# Mutating a nanobody against a putative pre-16S rRNA nuclease

The target is a putative pre-16S rRNA nuclease from a Clostridiales bacterium.

Target sequence: MIIMGIDFGDARMGIAFCDEEERMAFAKETVKVTSLDQAAEEAVLKAKEEGARLLVVGMPRNMDGSLGPRAEKTWRFIALLQSKCELPVETVDERLTTMAAHTLLHEAGIKKGRSKGVVDALAAKLILESFMKRYKRE

Starting nanobody, numbered sequentially rather than by an antibody scheme: QVQLQESGGGLVQAGGSLRLSCKASGIIVRFNVMTWYRQAPGKERELVALILSSGGSYTVDSVKGRFTISRDNVQNTVYLEMNNLKPEDTAVYYCNAKSHRDYGDYWGQGTQVTVSS

Here is the predicted structure of the unmutated complex.
Amino acid sequence: MIIMGIDFGDARMGIAFCDEEERMAFAKETVKVTSLDQAAEEAVLKAKEEGARLLVVGMPRNMDGSLGPRAEKTWRFIALLQSKCELPVETVDERLTTMAAHTLLHEAGIKKGRSKGVVDALAAKLILESFMKRYKRE
Amino acid sequence: QVQLQESGGGLVQAGGSLRLSCKASGIIVRFNVMTWYRQAPGKERELVALILSSGGSYTVDSVKGRFTISRDNVQNTVYLEMNNLKPEDTAVYYCNAKSHRDYGDYWGQGTQVTVSS
Repeated sequence: MIIMGIDFGDARMGIAFCDEEERMAFAKETVKVTSLDQAAEEAVLKAKEEGARLLVVGMPRNMDGSLGPRAEKTWRFIALLQSKCELPVETVDERLTTMAAHTLLHEAGIKKGRSKGVVDALAAKLILESFMKRYKRE
Repeated sequence: QVQLQESGGGLVQAGGSLRLSCKASGIIVRFNVMTWYRQAPGKERELVALILSSGGSYTVDSVKGRFTISRDNVQNTVYLEMNNLKPEDTAVYYCNAKSHRDYGDYWGQGTQVTVSS
């Protein structure tokens, strides 16, 4: 099935998809966030356009593993997704995915400050890959 | 196949309390998100609360501070503790869970909550 990965943030939302065989994930785009409702509507629209059947949302945590204020916003975002579509939602701990995205860009020679939009889409890809690894083991 | 069964509804006076339960049974299916909805006569079904398997939860503003959602992952049961009930809370309450493993969108039959003034 096609699965959509989401890195939800206050200002931007990263989007990724996998192929139908769930073998590879691809960073797709970054969407500007102006409100929770607008972000949920955009996510649902893009899921329908690509034929996704599952949404995977990163759950933000502090580096020590604790939940912060962003976790509450993410729960509200998930509630809006559930009210706007019939697709199931899975969650993945994203504590390290943004840092991993920056590291991958640094190894490719892309400077951190000039690549924020790419970082969000890459973080969404890493979130989706983390889910796909767990899903394959089950 | 998975079945969801709501219980705990009934008639209660304004200011009273009820505890709804939703038990999932059938084939072992792990649900991440479980949700309570309600539908009043002549109105659209609306989300009331959700809870993740990790324990993270959200309730809508109209019931915040009065309703509490919780879950028992061992018993596959979700609860909705409803306090300080108002006539506006009168509705059929439905529990919902979705599974990507079988593409199932599971709903209970609903439990009636009636709050008299």

Every structure and every effect on binding described here comes from computation, not from measurement.

1. Q: The binder's Asn32, in CDR1, hydrogen-bonds to the backbone of target Val89. Its His100, in CDR3, lies against target Met1, Leu54, Pro88 and Tyr135 and hydrogen-bonds to Glu90. Could you tell me whether p.Asn32Tyr with p.His100Tyr improves affinity?

A: No, predicted affinity is about steady, and the starting design remains the baseline. Tyr32 finds no lasting partner, while Tyr100 keeps target Met1, Leu54 and Tyr135 and trades Pro88 and Glu90 for Phe131. Binder Val33 and Leu50 lose contacts, but binder Leu52 reaches target Trp75 and Thr91, and binder Ser53 bonds to target Glu90. Gains and losses seem to cancel.

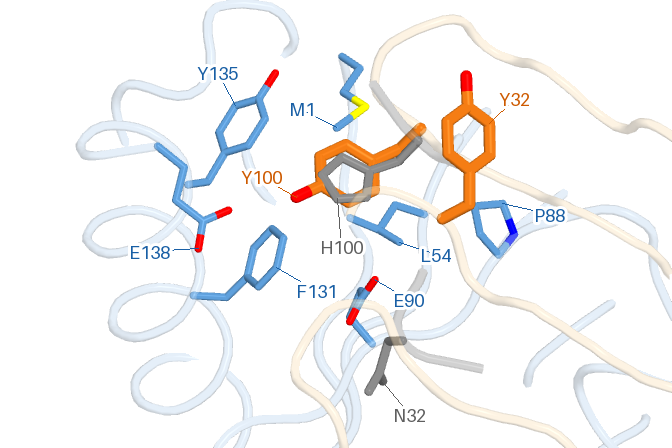
Mutations p.Asn32Tyr and p.His100Tyr, with old side chains gray, new ones orange, and target residues including Met1, Leu54, Glu90 and Phe131 blue. In every panel, a dashed line is a polar contact in that particular model; the text counts only contacts that most of the models share.

2. Q: Binder Lys98, in CDR3, rests against target Glu86 and Pro88. Does the p.Lys98Asn candidate lose or gain affinity relative to the baseline?

A: It loses a great deal of predicted affinity. No reliable binding pose emerges, so there are no new contacts to inspect. Lysine's long chain and positive charge plausibly suit a loop bearing proline and glutamate, and asparagine offers neither.

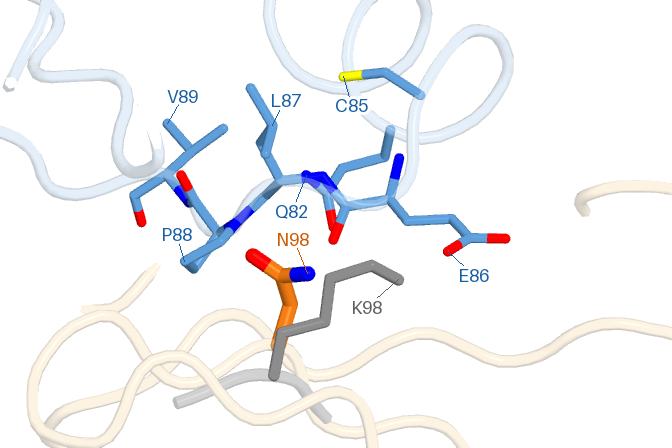
Mutation p.Lys98Asn, overlaid on the baseline pose, with target Gln82, Glu86 and Pro88.

3. Q: Binder Lys98 contacts target Glu86 and Pro88, and its CDR3 neighbor Arg101 forms a salt bridge with target Glu138. If my budget only covers better binders, does p.Lys98Met with p.Arg101Glu qualify?

A: It doesn't; predicted binding falls sharply, with no dependable placement on the target. Methionine keeps roughly lysine's length but drops its charge, and Glu101 could repel target Glu138. Either change might be responsible.

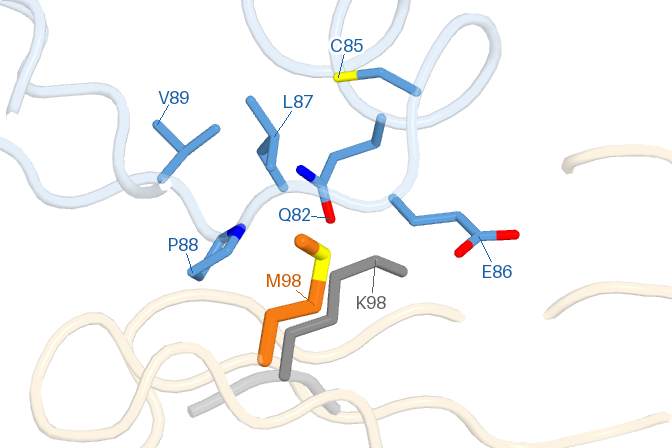
Mutation p.Lys98Met, overlaid on the baseline pose, with target Glu86, Leu87 and Pro88.

4. Q: Binder Val33, in CDR1, sits against target Gln82 and Val89, while binder His100 meets the patch around target Leu54, Pro88 and Glu90. Would the nanobody bind better or worse after p.Val33Tyr and p.His100Leu?

A: Much worse, according to the prediction, and the pose becomes uncertain. Tyrosine may be too large for valine's space, and leucine cannot make histidine's hydrogen bond. This candidate cannot separate the two effects.

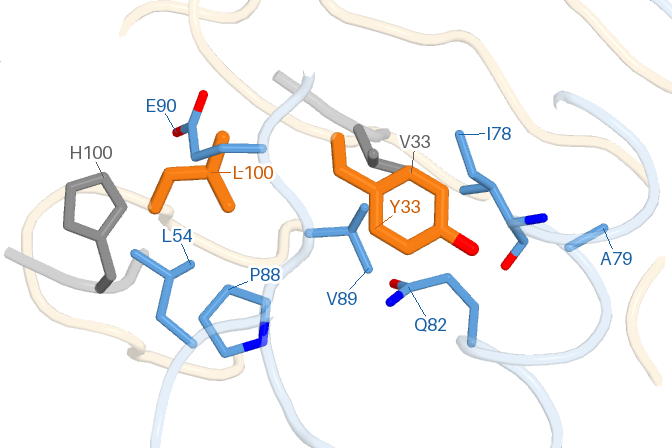
Mutations p.Val33Tyr and p.His100Leu, overlaid on the baseline pose, with target Leu54, Gln82, Val89 and Glu90.

5. Q: Binder Tyr58, in CDR2, lies along a target helix, touching Trp75, Arg76 and Ala79. In which direction does p.Tyr58Arg shift affinity?

A: Downward; predicted affinity drops steeply, and no convincing complex forms. The mutation removes an aromatic ring from beside target Trp75 and would put a positive charge near Arg76, both likely costs.

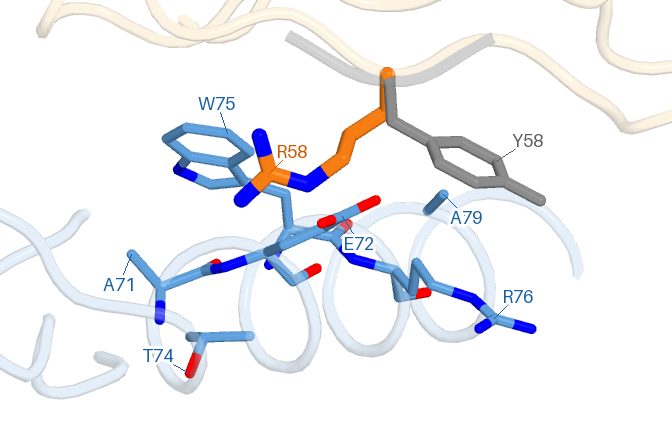
Mutation p.Tyr58Arg, overlaid on the baseline pose, with target Trp75, Arg76 and Ala79.

6. Q: Binder Leu50, in CDR2, touches Ile78 and Ala79 on the same target helix. Does p.Leu50Tyr improve affinity?

A: No, computed affinity drops a long way, leaving no trustworthy pose. Leucine appears well matched to this nonpolar spot, where a longer, rigid ring with a polar tip may not fit.

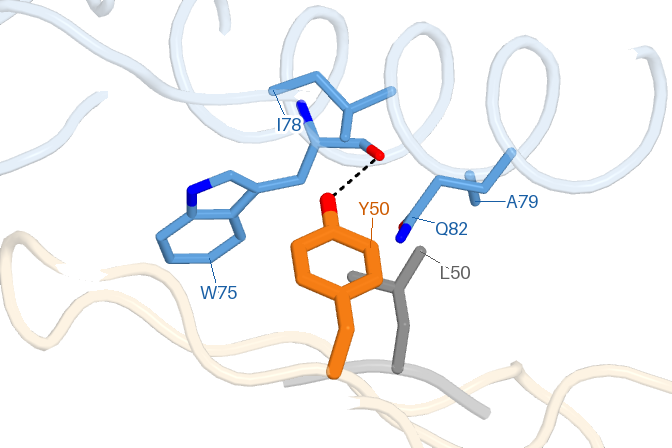
Mutation p.Leu50Tyr with target Trp75, Ile78, Ala79 and Gln82.

7. Q: Back at binder Lys98, beside target Glu86 and Pro88, does p.Lys98Gln lose or gain affinity?

A: It is predicted to lose heavily, and its position on the target is unresolved. Glutamine reaches farther than asparagine, yet that is not enough. Every replacement so far lacks lysine's positive charge, which suggests that the charge matters near target Glu86.

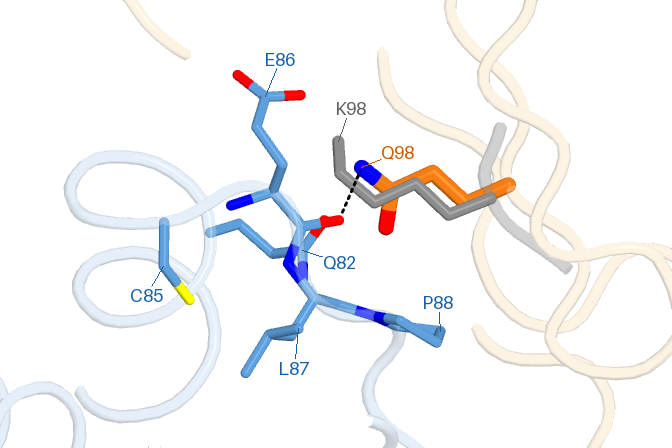
Mutation p.Lys98Gln with target Gln82, Cys85, Glu86 and Pro88.

8. Q: Binder Val33 touches target Gln82 and Val89, and binder Tyr58 covers target Trp75, Arg76 and Ala79. Does p.Val33Phe with p.Tyr58Ala qualify as an improvement?

A: It doesn't; modelled binding is far weaker, with no credible pose. Phenylalanine may crowd position 33, while alanine removes most of the surface that position 58 offers the helix. The blame could fall on either or both.

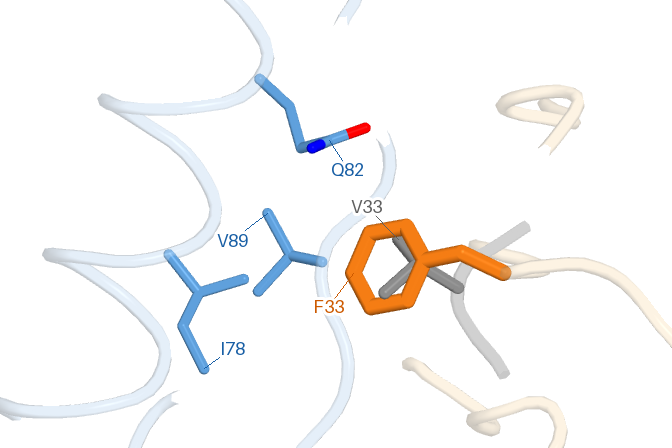
Mutation p.Val33Phe with target Ile78, Gln82 and Val89.

9. Q: Binder Ser57, in CDR2, only grazes target Trp75, and binder Tyr103, in CDR3, leans on target Arg53. Would binding be better or worse after p.Ser57Phe and p.Tyr103Phe?

A: Better, by prediction, and both mutations enter the baseline. Phe57 still hardly reaches target Trp75, whereas Phe103 keeps target Arg53 and adds Met1. A ring without a hydroxyl may sit more comfortably by methionine, though the paired change leaves the credit unassigned.

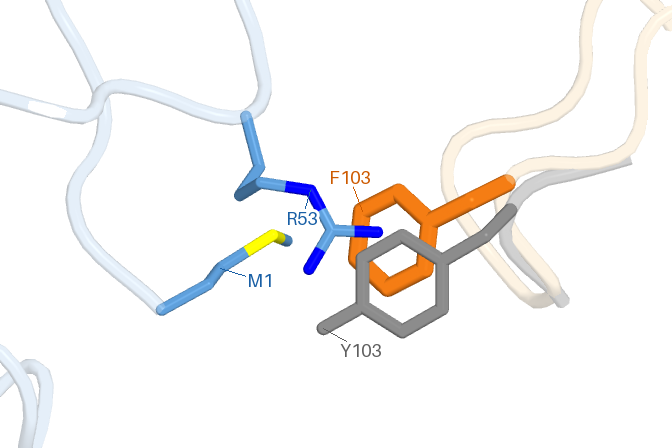
Mutation p.Tyr103Phe with target Met1 and Arg53.

10. Q: Binder Leu50 offers a nonpolar side chain to target Ile78 and Ala79. Which way does p.Leu50Gly move affinity from the new baseline?

A: Downward; expected affinity is much lower, and the nanobody has no clear placement. Glycine removes the side chain altogether and may loosen the backbone. Together with the tyrosine result, this suggests that the site needs a filling of about leucine's size.

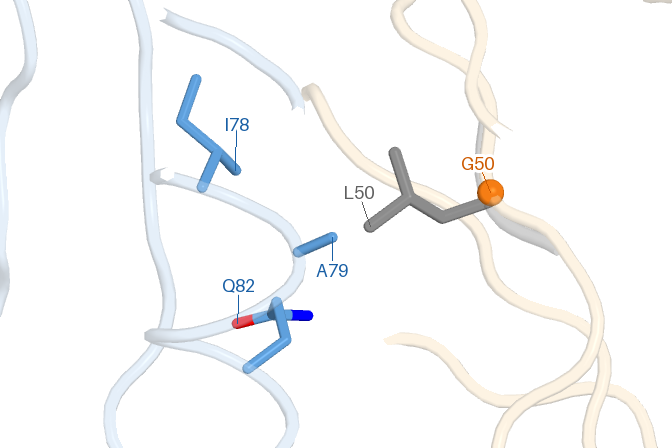
Mutation p.Leu50Gly with target Ile78, Ala79 and Gln82.

11. Q: In CDR3, binder Ser99 brushes target Pro88, and binder Asp105 sits near target Glu86, another negative charge. Does p.Ser99Val with p.Asp105Asn improve affinity?

A: No, predicted affinity falls greatly, and no reliable complex is found. Neutralizing Asp105 ought to ease repulsion, so the earlier contacts do not explain this. Branched valine might distort the loop, but neither mutation is tested alone.

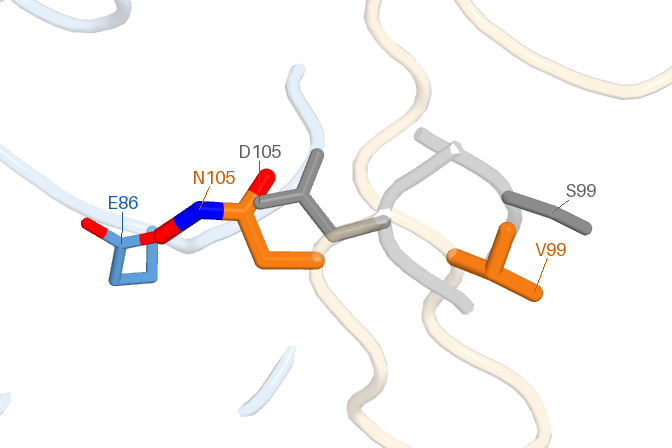
Mutations p.Ser99Val and p.Asp105Asn with target Glu86.

12. Q: In CDR2, binder Leu50 meets target Ile78 and Ala79, while binder Gly56 just skims target Trp75. Does a candidate with p.Leu50Pro and p.Gly56Arg lose or gain affinity?

A: It loses by a wide computed margin, without settling into a pose. Proline gives up leucine's reach and could disrupt the backbone. Replacing glycine with a large, charged residue may also strain the loop.

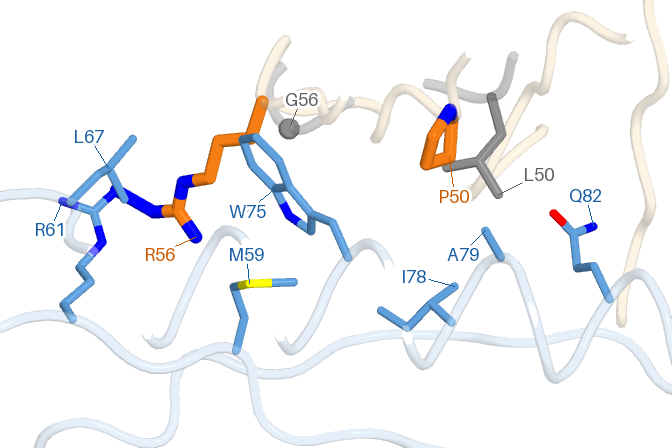
Mutations p.Leu50Pro and p.Gly56Arg with target Arg61, Trp75, Ile78 and Ala79.

13. Q: Binder Tyr58 still contacts target Trp75, Arg76 and Ala79. With Phe57 and Phe103 now in the binder, does p.Tyr58Arg earn a place in a budget reserved for improvements?

A: It doesn't; predicted binding again drops sharply and the pose is undefined. The same result in two backgrounds supports the idea that this part of the helix prefers an aromatic ring to a positive charge.

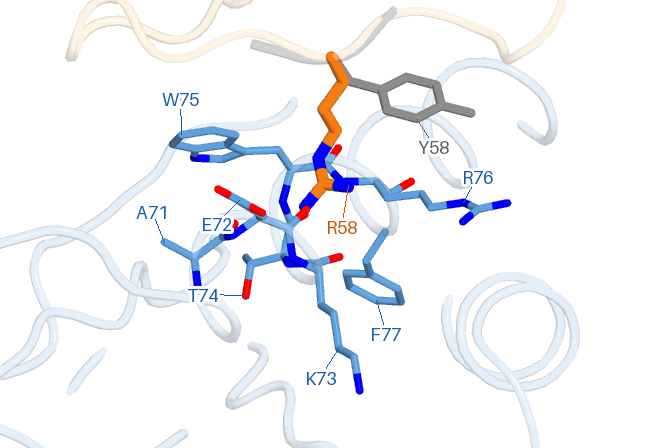
Mutation p.Tyr58Arg, overlaid on the baseline pose, with target Glu72, Trp75 and Arg76.

14. Q: Binder Val33 rests on target Gln82 and Val89, and binder Asp105 remains near target Glu86. Would the nanobody bind better or worse after p.Val33Thr and p.Asp105Ser?

A: Far better, the prediction says, and both mutations join the baseline. The pose shifts: Thr33 touches target Pro88 and hydrogen-bonds to the Val89 backbone, while Ser105 hydrogen-bonds to target Glu86. Binder Tyr37 gains a bond to the backbone of target Gln82, and binder Leu50 and Leu52 reach target Trp75. Binder Asn32 lets go of target Val89, Glu90 and Thr91. Threonine adds a hydroxyl at about valine's size, and serine replaces a repelling charge with a hydrogen-bond donor. Both plausibly help, in unknown shares.

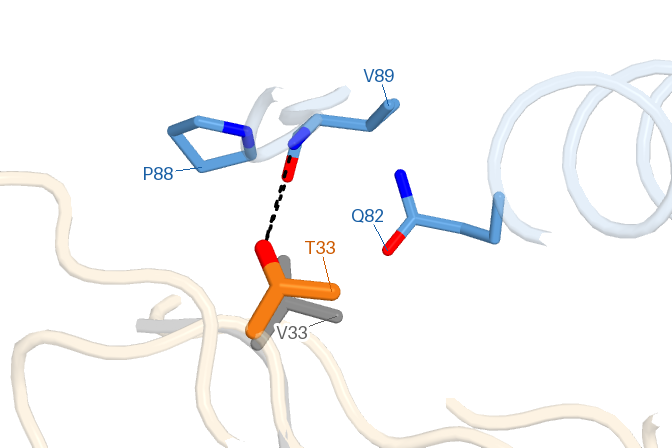
Mutation p.Val33Thr, with the previous binder overlaid on the new pose, beside target Gln82, Pro88 and Val89.

15. Q: In the shifted pose, binder His100 touches target Pro88, and binder Phe103 touches target Met1 and Arg53. In which direction do p.His100Pro and p.Phe103Leu shift affinity?

A: Neither; predicted affinity is about unchanged, so the baseline stays. Pro100 keeps target Pro88, adds Met1 and Arg53, and makes a backbone hydrogen bond to Arg53. Leu103 scarcely reaches that arginine, and binder Lys98 loses contact with target Gln82. Proline may be making up for the packing that leucine gives away.

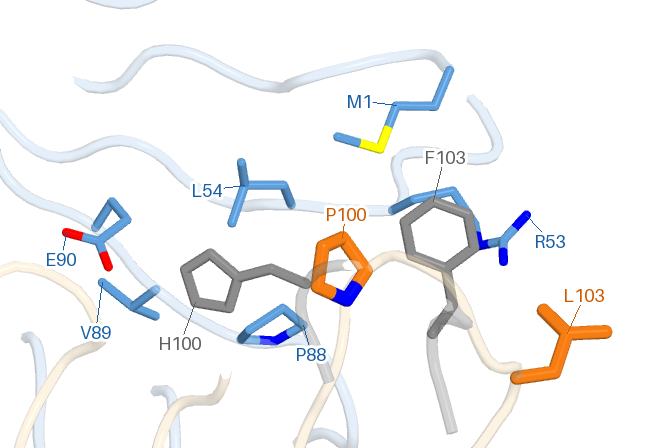
Mutations p.His100Pro and p.Phe103Leu with target Met1, Arg53 and Pro88.

16. Q: Binder Phe57 makes only glancing contact with target Trp75. Does p.Phe57Ser, which restores the starting residue, improve affinity?

A: Yes, predicted affinity improves, and this becomes the baseline. Ser57 also just grazes target Trp75. Elsewhere, binder His100 gains target Arg53, while binder Tyr37 loses its bond to target Gln82, and binder Leu47 and Lys98 lose packing against target Ala79 and Gln82, respectively. These contacts do not clearly explain the gain, though a small polar residue may suit a position with so little to touch.

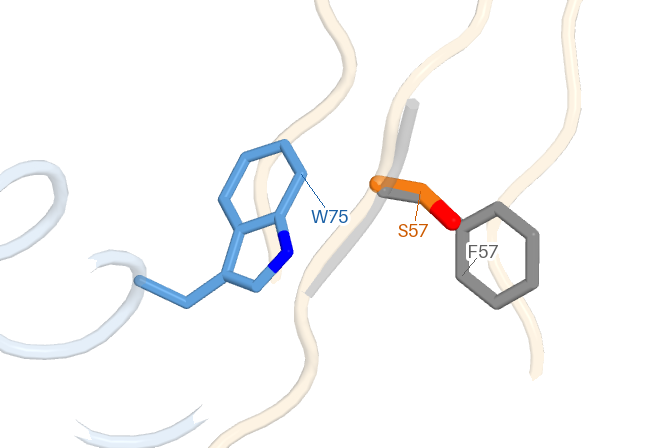
Mutation p.Phe57Ser with target Trp75.

The best design overall is candidate 16, which carries p.Val33Thr, p.Tyr103Phe and p.Asp105Ser. It is predicted to bind far better than the start, and its interface is modelled with confidence.

Final nanobody: QVQLQESGGGLVQAGGSLRLSCKASGIIVRFNTMTWYRQAPGKERELVALILSSGGSYTVDSVKGRFTISRDNVQNTVYLEMNNLKPEDTAVYYCNAKSHRDFGSYWGQGTQVTVSS

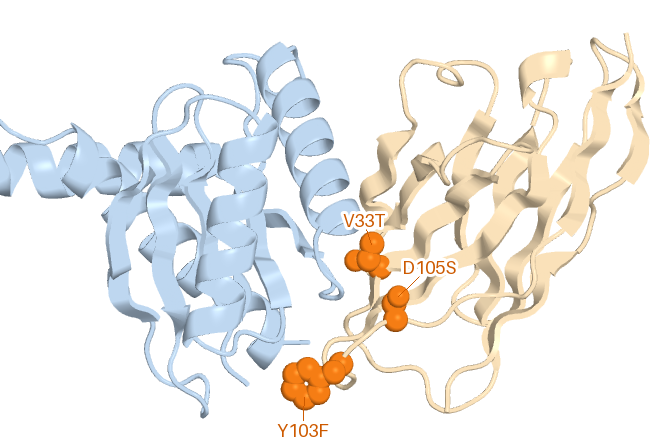
The whole final complex, with the target pale blue, the binder pale orange, and the side chains that differ from the start as orange spheres.

So what does this target want from a binder? On the target helix bearing Trp75, Arg76, Ile78 and Ala79, the predictions favor nonpolar and aromatic cover, supplied by binder Leu50 and Tyr58 with help from Leu52. At the target loop around Glu86, they favor a long positive side chain and a small hydrogen-bond donor. Binder Lys98 lies along that loop and bonds to the backbone of target Gln82 and Cys85, while binder Ser105 bonds to target Glu86. Beside the target's Val89 strand, they favor the compact, polar Thr33, whose benefit is seen only together with Ser105.

The final model also uses binder residues that no candidate tests. Phe31 sits among target Met1, Leu54, Phe131 and Tyr135, and Ser53 and Ser54 hydrogen-bond to target Glu90. Binder Arg30, Asp61 and Lys64 form salt bridges with target Glu138, Arg76 and Glu72, respectively. Of the tested binder positions, 100 and 103 seem the more adaptable, sharing the surface around target Met1 and Arg53.

The predictions argue against a neutral residue at binder position 98, arginine at 58, and anything much larger or smaller than leucine at 50. Aromatic rings at 33 also fare badly, though only paired mutations test them. At position 57, on the fringe of the final interface, the predictions favor a small serine over phenylalanine.